A protein surface built from helices and their flanking loops poses a mixed chemical problem. Nonpolar side chains lie beside polar and charged ones, and a binder must cover the former without stripping water from the latter and leaving them unpaired. Here the surface belongs to a DUF4375 domain-containing protein from Rhodobacterales, and the binder is an antibody Fv. Every structure and every verdict on binding below comes from computation, not from experiment.

Target sequence: MDYPAICREAFALVDDIGNGAFNNEFSERGTLATTVEVAMPVLAIFRQLNPDDPNSITDAQSRLFKIASAEQGVFSRYPALAAFALGESIVVQ

Starting design: VH: QVQLVQSGAEVKKPGSSVKVSCKASGYTSTNTMISWVRQAPGQGLEWIGGILIKHDSANYNAKFQGRVTITVDKSTTTAYMELSSLRSEDTAVYFCARLTLLIGIKVADVWGQGTTVTVSS VL: DIQMTQSPSSLSASVGDRVTITCKASQSISNNLAWYQQKPGKAPKFLIYAADTRASGVPDRFSGSGSGTDFTLTISSLQPEDFATYFCQQLYRAPYTFGQGTKLEIK

Predicted starting complex, target first:
């Protein structure tokens, strides 16, 4: 997996949630709830991630998978990020 | 090929617990979820929860929160679903299924054969 | 929770007929929908994922369509082995709920 692509998708997910990409008038869930439950935790994971430390990578993948397994509809739009959450190996360039 | 083989049928009294096993044979990526689904007689399918084998991390349908525990034994590649405080409405066939959750490519592409749990006095 | 409602609940049809089964979500789920076939006493069989993509080995007569809240499974020419119960499942957000099922019976 391409580490820059994973990072781009993580930040895109955060930005898209902030712009209301997953809202609709039929949802019981708004941008604020999705920001708190998905965007903020994803951002925190990536702020703490050290790509040179295998333990940091494993920890980030574990934490991210827990979020993603409950939020498949959101993560399905971000294939590199989703694959990283599944524990696929990364290549840092 | 991956196969999911479940434990045998159970007859239980109300108030007791049941623990159903689901053994994966063949290659199973540790990055997949084992999901649990039940079907009461003549009824539809109901998602109970699932566990990611690699991270030992479980998600539950809130309907079952507090009564269900899903675990995995990594050494035997066996998932377990334990349902406590059984009631007659818990009588169902319980299925495990392998679930490729994230990228939407495949969903529950391998199912166990089902385990019949009967709760009666 | 996201509710999934199927129509019709049961359907009688003849070999060679074209049938359509619908599934409606209580909120948008984009394309995060799967279809399953289940015969009595058997585990469900995976047919369609991502609303419109056939699983490996599924005959071309099965097709899926839809996005958002409204989804359709179509069987273009019924075969004897297609008489079963069909379920949809949303995979957008846990709990990953199923429709109540559509029983397809021989006329």
């Amino acid at each position: 997996m391409d580490y820059p692509a994973i990072c781009r998708e993580a930040f895109a997910l955060v930005d898209d949630i902030g712009n209301g990409a997953f809202n609709n008038e039929f949802s019981e869930r708004g941008t604020l709830a999705t920001t708190v439950e998905v965007a903020m935790p994803v951002l925190a994971i990536f702020r703490q991630l050290n790509p040179d430390d295998p333990n940091s990578i494993t920890d980030a993948q574990s934490r991210l998978f827990k979020i993603a397994s409950a939020e498949q509809g959101v993560f399905s739009r971000y294939p590199a990020l989703a694959a990283f959450a599944l524990g696929e190996s990364i290549v840092v360039q | 090929q991956v196969q999911l083989v479940q434990s045998g049928a159970e007859v239980k009294k109300p108030g007791s617990s049941v623990k159903v096993s689901c053994k994966a044979s063949g290659y199973t990526s540790t990055n997949t979820m084992i999901s649990w689904v039940r079907q009461a007689p003549g009824q539809g399918l109901e998602w109970i929860g699932g566990i990611l084998i690699k991270h030992d991390s479980a998600n539950y349908n809130a309907k079952f929160q507090g009564r269900v525990t899903i675990t995995v034994d990594k050494s035997t590649t066996t998932a377990y679903m334990e349902l406590s405080s059984l009631r007659s409405e818990d009588t169902a066939v319980y299925f495990c299924a392998r679930l490729t959750l994230l990228i939407g490519i495949k969903v529950a592409d391998v199912w166990g054969q089902g385990t019949t749990v009967t709760v009666s006095s | 929770d996201i509710q999934m409602t199927q129509s019709p609940s049961s359907l009688s049809a003849s070999v060679g007929d074209r049938v359509t089964i619908t599934c409606k979500a209580s909120q948008s789920i984009s394309n995060n929908l799967a279809w399953y076939q289940q015969k009595p006493g058997k585990a469900p069989k995976f047919l369609i994922y991502a609303a419109d993509t056939r699983a490996s080995g599924v005959p071309d007569r099965f097709s899926g369509s839809g996005s958002g809240t409204d989804f359709t499974l179509t069987i273009s020419s019924l075969q004897p082995e297609d008489f079963a119960t069909y379920f949809c499942q949303q995979l957008y957000r846990a709990p990953y709920t199923f429709g109540q099922g559509t029983k397809l019976e021989i006329k």

Residues are numbered sequentially along each chain, not by an antibody scheme, and the binder's are marked VH or VL. In the starting design, VH L52 rests on target F65, while VH L102 lies against target A68, A82 and L86. CDR-L3 supplies much of the polar chemistry, making hydrogen bonds along the helical turn from target S69 to G73. Each mutant is made from the running best, initially this design, and is compared with it.

The first mutant, VH N31I, ranks far worse. The asparagine, in CDR-H1, only grazes target F65, L86, G87 and E88, yet with isoleucine the binder can no longer be placed reliably. Such light contacts do not explain so large a loss.

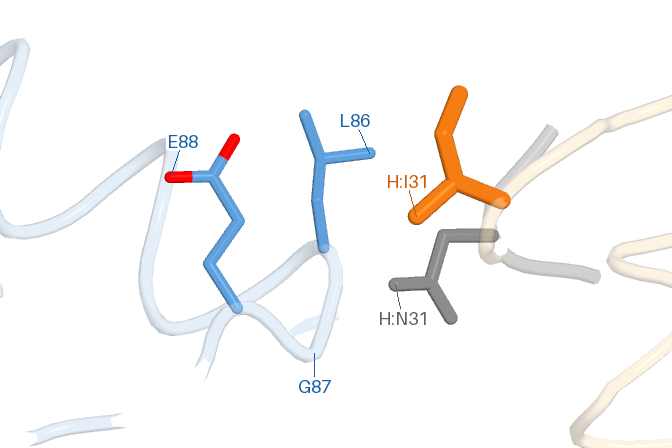
VH N31I is overlaid on the earlier pose near target L86, G87 and E88, with the old side chain gray, the new one orange and the target's residues blue. These views use one predicted model apiece and draw its polar contacts as dashes; a bond that most other predictions lack is treated as absent in the text.

Combining VH N59P with VL Y96V also ranks far worse. VH N59, in CDR-H2, hydrogen bonds to target S69, and VL Y96, in CDR-L3, bonds to that residue's backbone while resting on target Q72. Neither new side chain can form a hydrogen bond, which may be why no dependable complex is predicted, but the two effects cannot be separated.

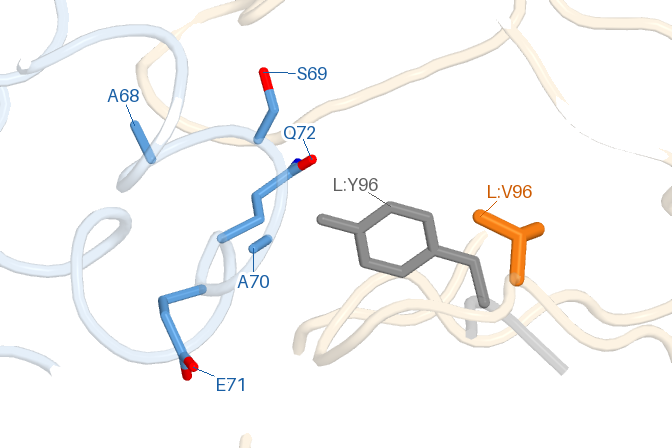
VL Y96V is shown with target A68, S69, A70, E71 and Q72.

With VH N31I and VH H55W together, the design ranks far worse. VH H55, in CDR-H2, touches and hydrogen bonds to target S62, and the contacts of the bulkier tryptophan are uncertain. Since VH N31I is very damaging alone, this mutant says little about the tryptophan.

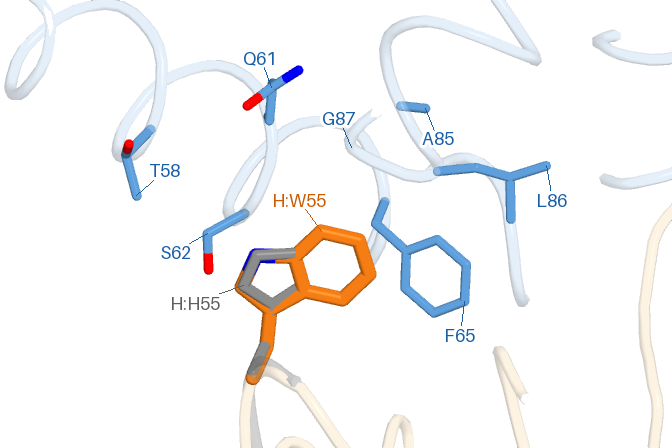
VH H55W is laid onto the earlier pose among target T58, Q61, S62, F65, A85, L86 and G87.

The CDR-H3 pair VH T100Y and VH L102M ranks worse. The threonine only brushes target Q72, whereas the leucine covers target A68, A82 and L86 and bonds through its backbone to Q72. The mutant has no trustworthy pose. Crowding by the new ring or a looser fit of the flexible methionine could each be responsible.

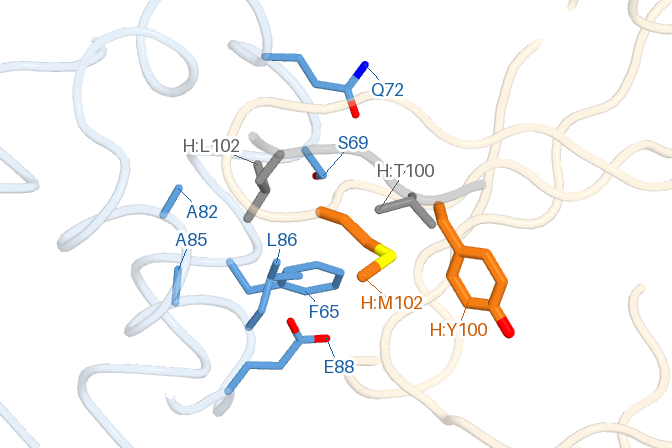
VH L102M and VH T100Y appear with target F65, S69, Q72, A82, A85, L86 and E88.

The mutant carrying VH M33V and VH S57E ranks far better. In CDR-H1, a methionine that merely skims target F65 and S69 gives way to a valine seated against the F65 ring. In CDR-H2, a serine that hardly reaches target K66 becomes a glutamate that forms a salt bridge with it, hydrogen bonds to target S62 and lies along F65 and K66. Fuller coverage of this helix plausibly accounts for the gain, though neither mutation can be credited alone. Both pass into the running best.

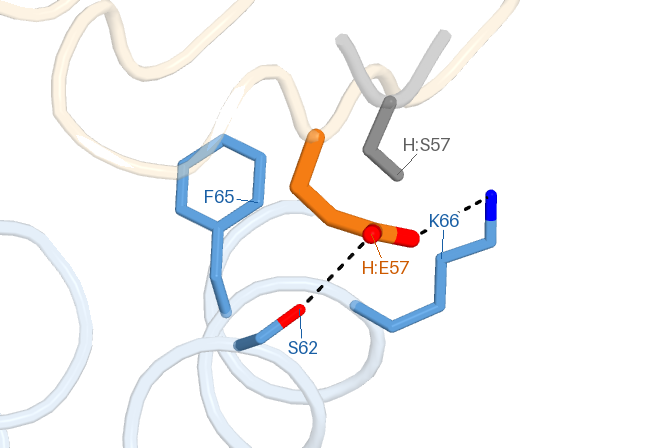
VH S57E is shown beside target S62, F65 and K66.

VL Y92F ranks far worse. This CDR-L3 tyrosine sits on target G73 and makes backbone-to-backbone hydrogen bonds with target Q72 and G73. Phenylalanine lacks only the hydroxyl and could in principle keep all of these, so the contacts do not explain why the predicted complex becomes unreliable. A chemically conservative change is not necessarily a harmless one.

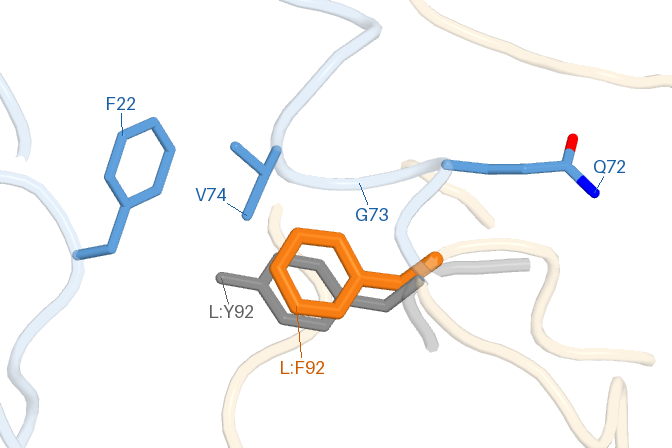
VL Y92F is superimposed on the earlier pose with target F22, Q72, G73 and V74.

The next mutant, VH E57V, ranks better. Valine gives up the salt bridge to target K66 and the hydrogen bond to target S62, and instead nestles against S62, F65 and K66. A charged group pays to shed its water at an interface, and an exposed salt bridge may return little, so a compact nonpolar group probably better suits the phenylalanine ring and the lysine's hydrocarbon stem. VH V57 is carried forward.

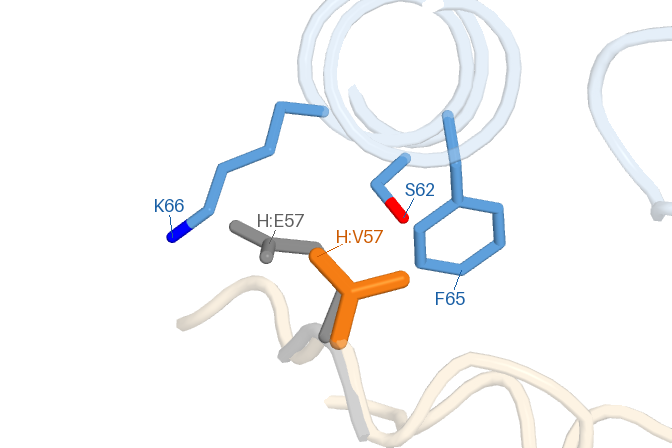
VH E57V appears with target S62, F65 and K66.

With VL R93I, the design ranks far worse. The CDR-L3 arginine lies close to target R29, an apparent repulsion, but it also leans on both R29 and the oppositely charged target E71. Isoleucine yields no convincing pose. The arginine's reach and its attraction to E71 may outweigh the nearby like charge.

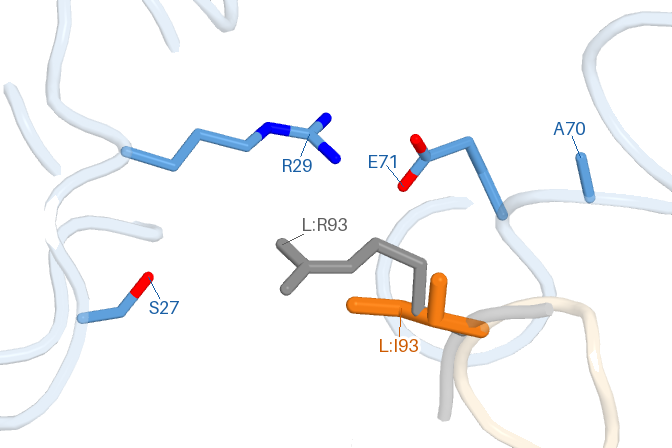
VL R93I is overlaid on the earlier pose near target S27, R29, A70 and E71.

VH H55Y likewise ranks far worse. In the running best, the histidine rests against target T58 and Q61 and hydrogen bonds to Q61. Tyrosine is longer and holds its polar group elsewhere, so it may not fit this niche, although the mutant's placement is too uncertain to show that.

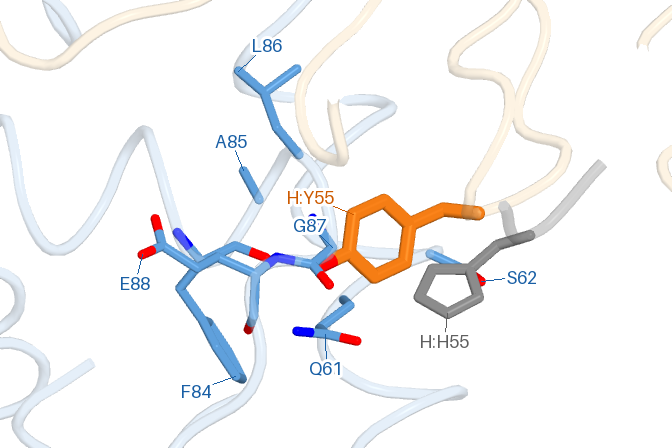
VH H55Y is laid onto the earlier pose among target Q61, S62, F84, A85, L86, G87 and E88.

The mutation VH K106M gives a design that ranks better. The CDR-H3 lysine has no lasting contact with the target, whereas methionine settles against target Q72 and L86. An uncharged chain of similar length is presumably easier to bury beside a leucine. Elsewhere, VL N32 regains a hydrogen bond to target S76 that it made in the starting design. VH M106 joins the running best.

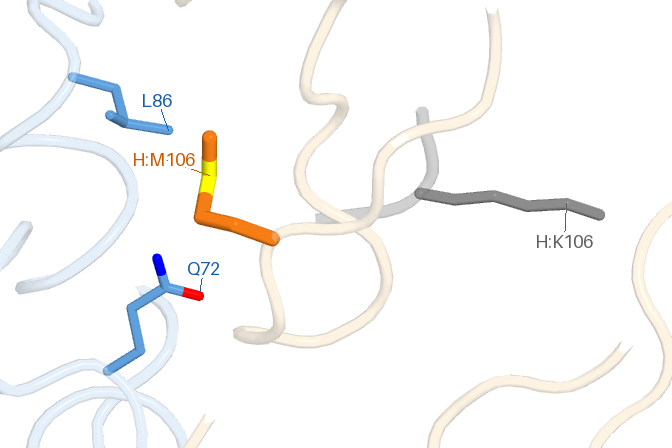
VH K106M is shown with target Q72 and L86, the old binder laid onto the new pose.

Together, VH N59R and VL Y92A rank far worse. The first replaces the short amide that bonds to target S69 with a long cation, and the second removes the ring over target G73. No clear binding mode emerges. Either could be at fault, though VL Y92F has already shown how sensitive the light-chain position is.

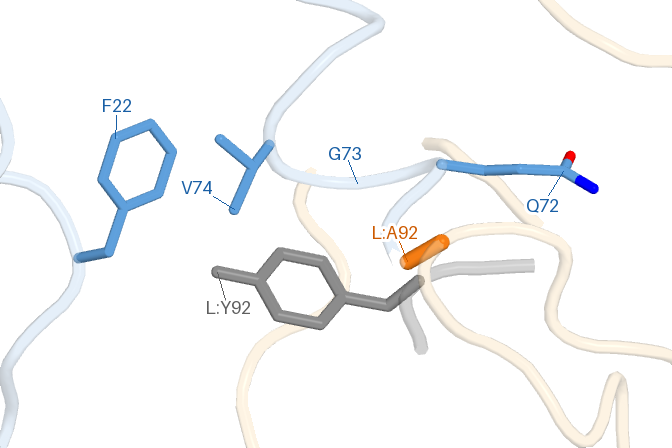
VL Y92A is superimposed on the earlier pose with target F22, Q72, G73 and V74.

VH M106T ranks about the same as the running best. Threonine trades methionine's packing against target Q72 and L86 for a hydrogen bond to Q72, and the bond from VL N32 to target S76 disappears. The gains and losses appear to balance, suggesting that this position accepts more than one kind of uncharged side chain. Methionine stays.

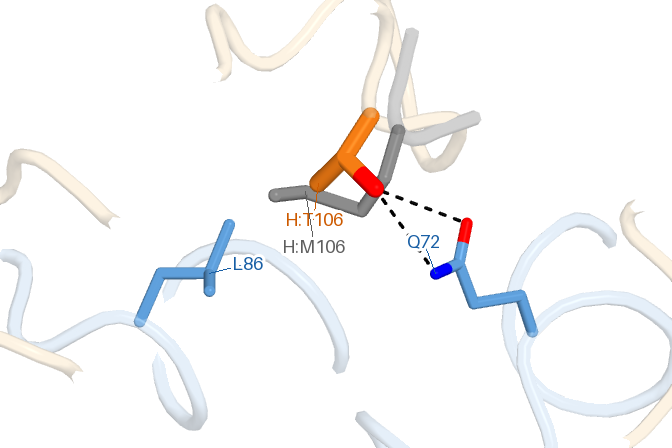
VH M106T appears beside target Q72 and L86.

The VH V33W mutant ranks worse. Tryptophan keeps the contact with target F65 and adds target S69, but VH H55 shifts toward target S62, losing its contact with T58 and its hydrogen bond to Q61. VL N32 also lets go of target S76. The large ring seems to win local contact at the expense of the fit elsewhere.

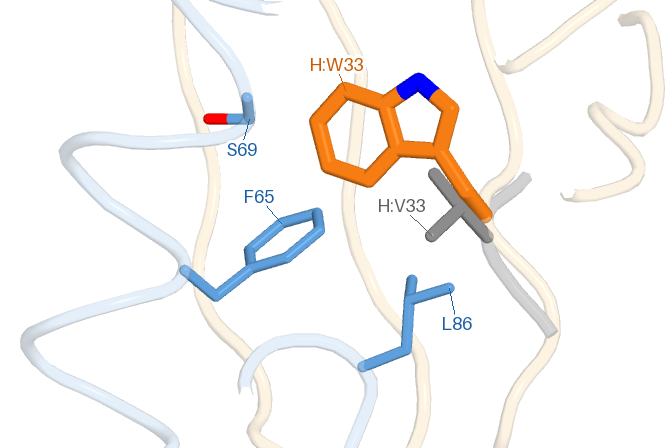
VH V33W is shown with target F65, S69 and L86.

With VH L52F, the design again ranks worse. Phenylalanine meets target F65 and L86 just as leucine does, but its CDR-H2 neighbors suffer: VH K54 loses its packing and hydrogen bond at target G87, and VH H55 its bond to target Q61. New contacts from VH H55 to target S62 and from the VH M106 backbone to target Q72 evidently do not compensate. The extra bulk probably displaces the loop.

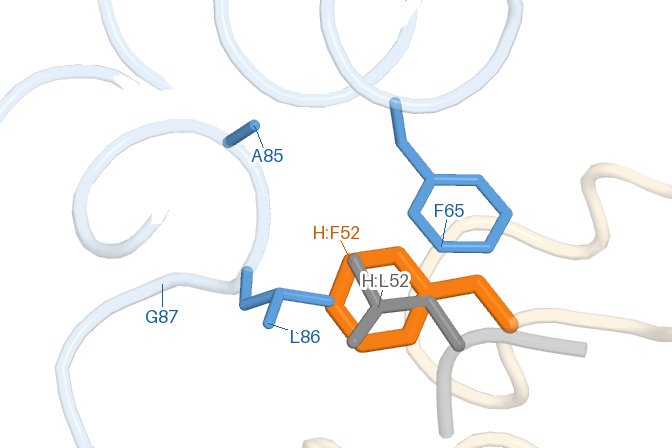
VH L52F appears among target F65, A85, L86 and G87.

VH N31L leaves the ranking essentially unchanged and is not kept. The asparagine skirts target L86, G87 and E88, and leucine makes no consistent contact, while VH M106 picks up packing against target S69 and a backbone hydrogen bond to Q72. Asparagine is therefore dispensable here. The contrast with VH N31I may reflect isoleucine's branching next to the backbone, or the different design in which it is tested.

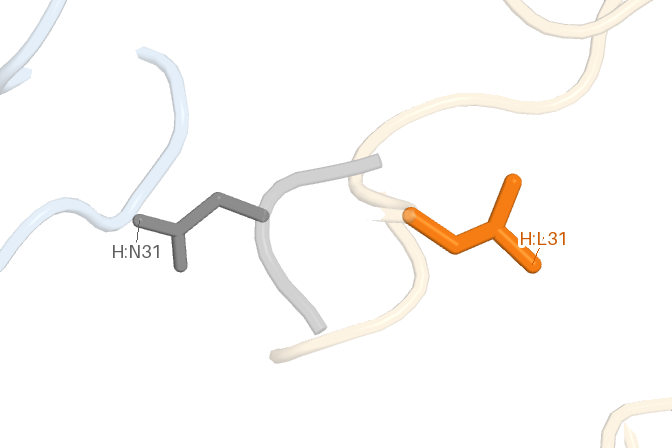
VH N31L is shown with the old binder laid onto the new pose and no target residue close enough to draw.

VH I51L ranks level with the running best. Both isomers make only glancing contact with target F65 from this CDR-H2 position, so the exchange alters little at the interface, and isoleucine is retained.

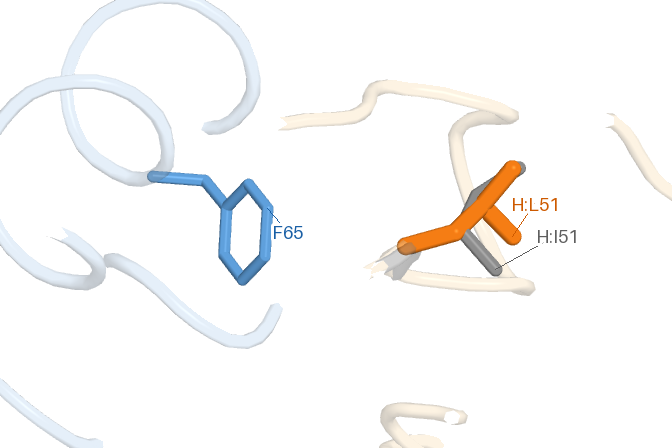
VH I51L appears with target F65.

The best design overall carries VH M33V, VH S57V (by way of glutamate) and VH K106M. It ranks far better than the start, and its interface is predicted with confidence.

Final design: VH: QVQLVQSGAEVKKPGSSVKVSCKASGYTSTNTVISWVRQAPGQGLEWIGGILIKHDVANYNAKFQGRVTITVDKSTTTAYMELSSLRSEDTAVYFCARLTLLIGIMVADVWGQGTTVTVSS VL: DIQMTQSPSSLSASVGDRVTITCKASQSISNNLAWYQQKPGKAPKFLIYAADTRASGVPDRFSGSGSGTDFTLTISSLQPEDFATYFCQQLYRAPYTFGQGTKLEIK

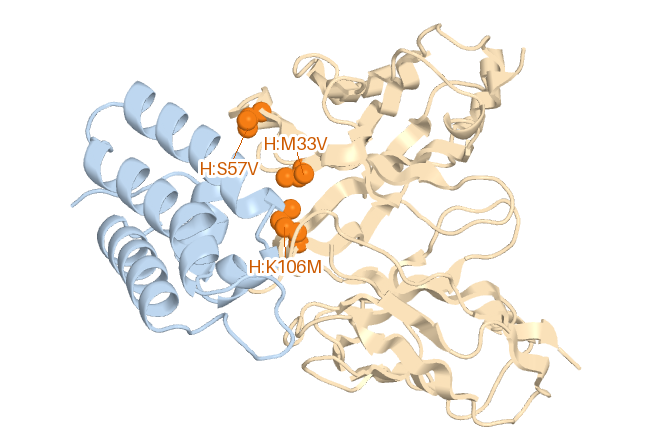
The whole final complex has the target in pale blue, the binder in pale orange and the side chains that differ from the start as orange spheres.

The predictions favor a binder that covers target F65 and L86 with nonpolar side chains of modest size. VH V33, VH L52 and VH V57 gather around F65, while VH L52, VH L101 and VH M106 meet L86. At VH position 57, valine is preferred even to a salt-bridging glutamate. At VH position 106, the preference is for an uncharged residue that reaches target Q72, with methionine and threonine serving about equally.

Around this patch, the predictions favor keeping the polar partners: VH H55 at target Q61, VH K54 at target G87, VH N59 at target S69 and VL N32 at target S76. In CDR-L3, VL Y92, VL A94 and VL Y96 hydrogen bond to the target backbone from S69 to G73, with VL R93 lying against target R29 and E71. Single mutations support keeping VH H55, VL Y92 and VL R93, whereas the evidence for the others is indirect. The changes to avoid are large aromatic rings at VH positions 33, 52 and 55, isoleucine at VH position 31, and any trimming of VL Y92 or VL R93 on the assumption that a hydroxyl is idle or a like charge must be harmful.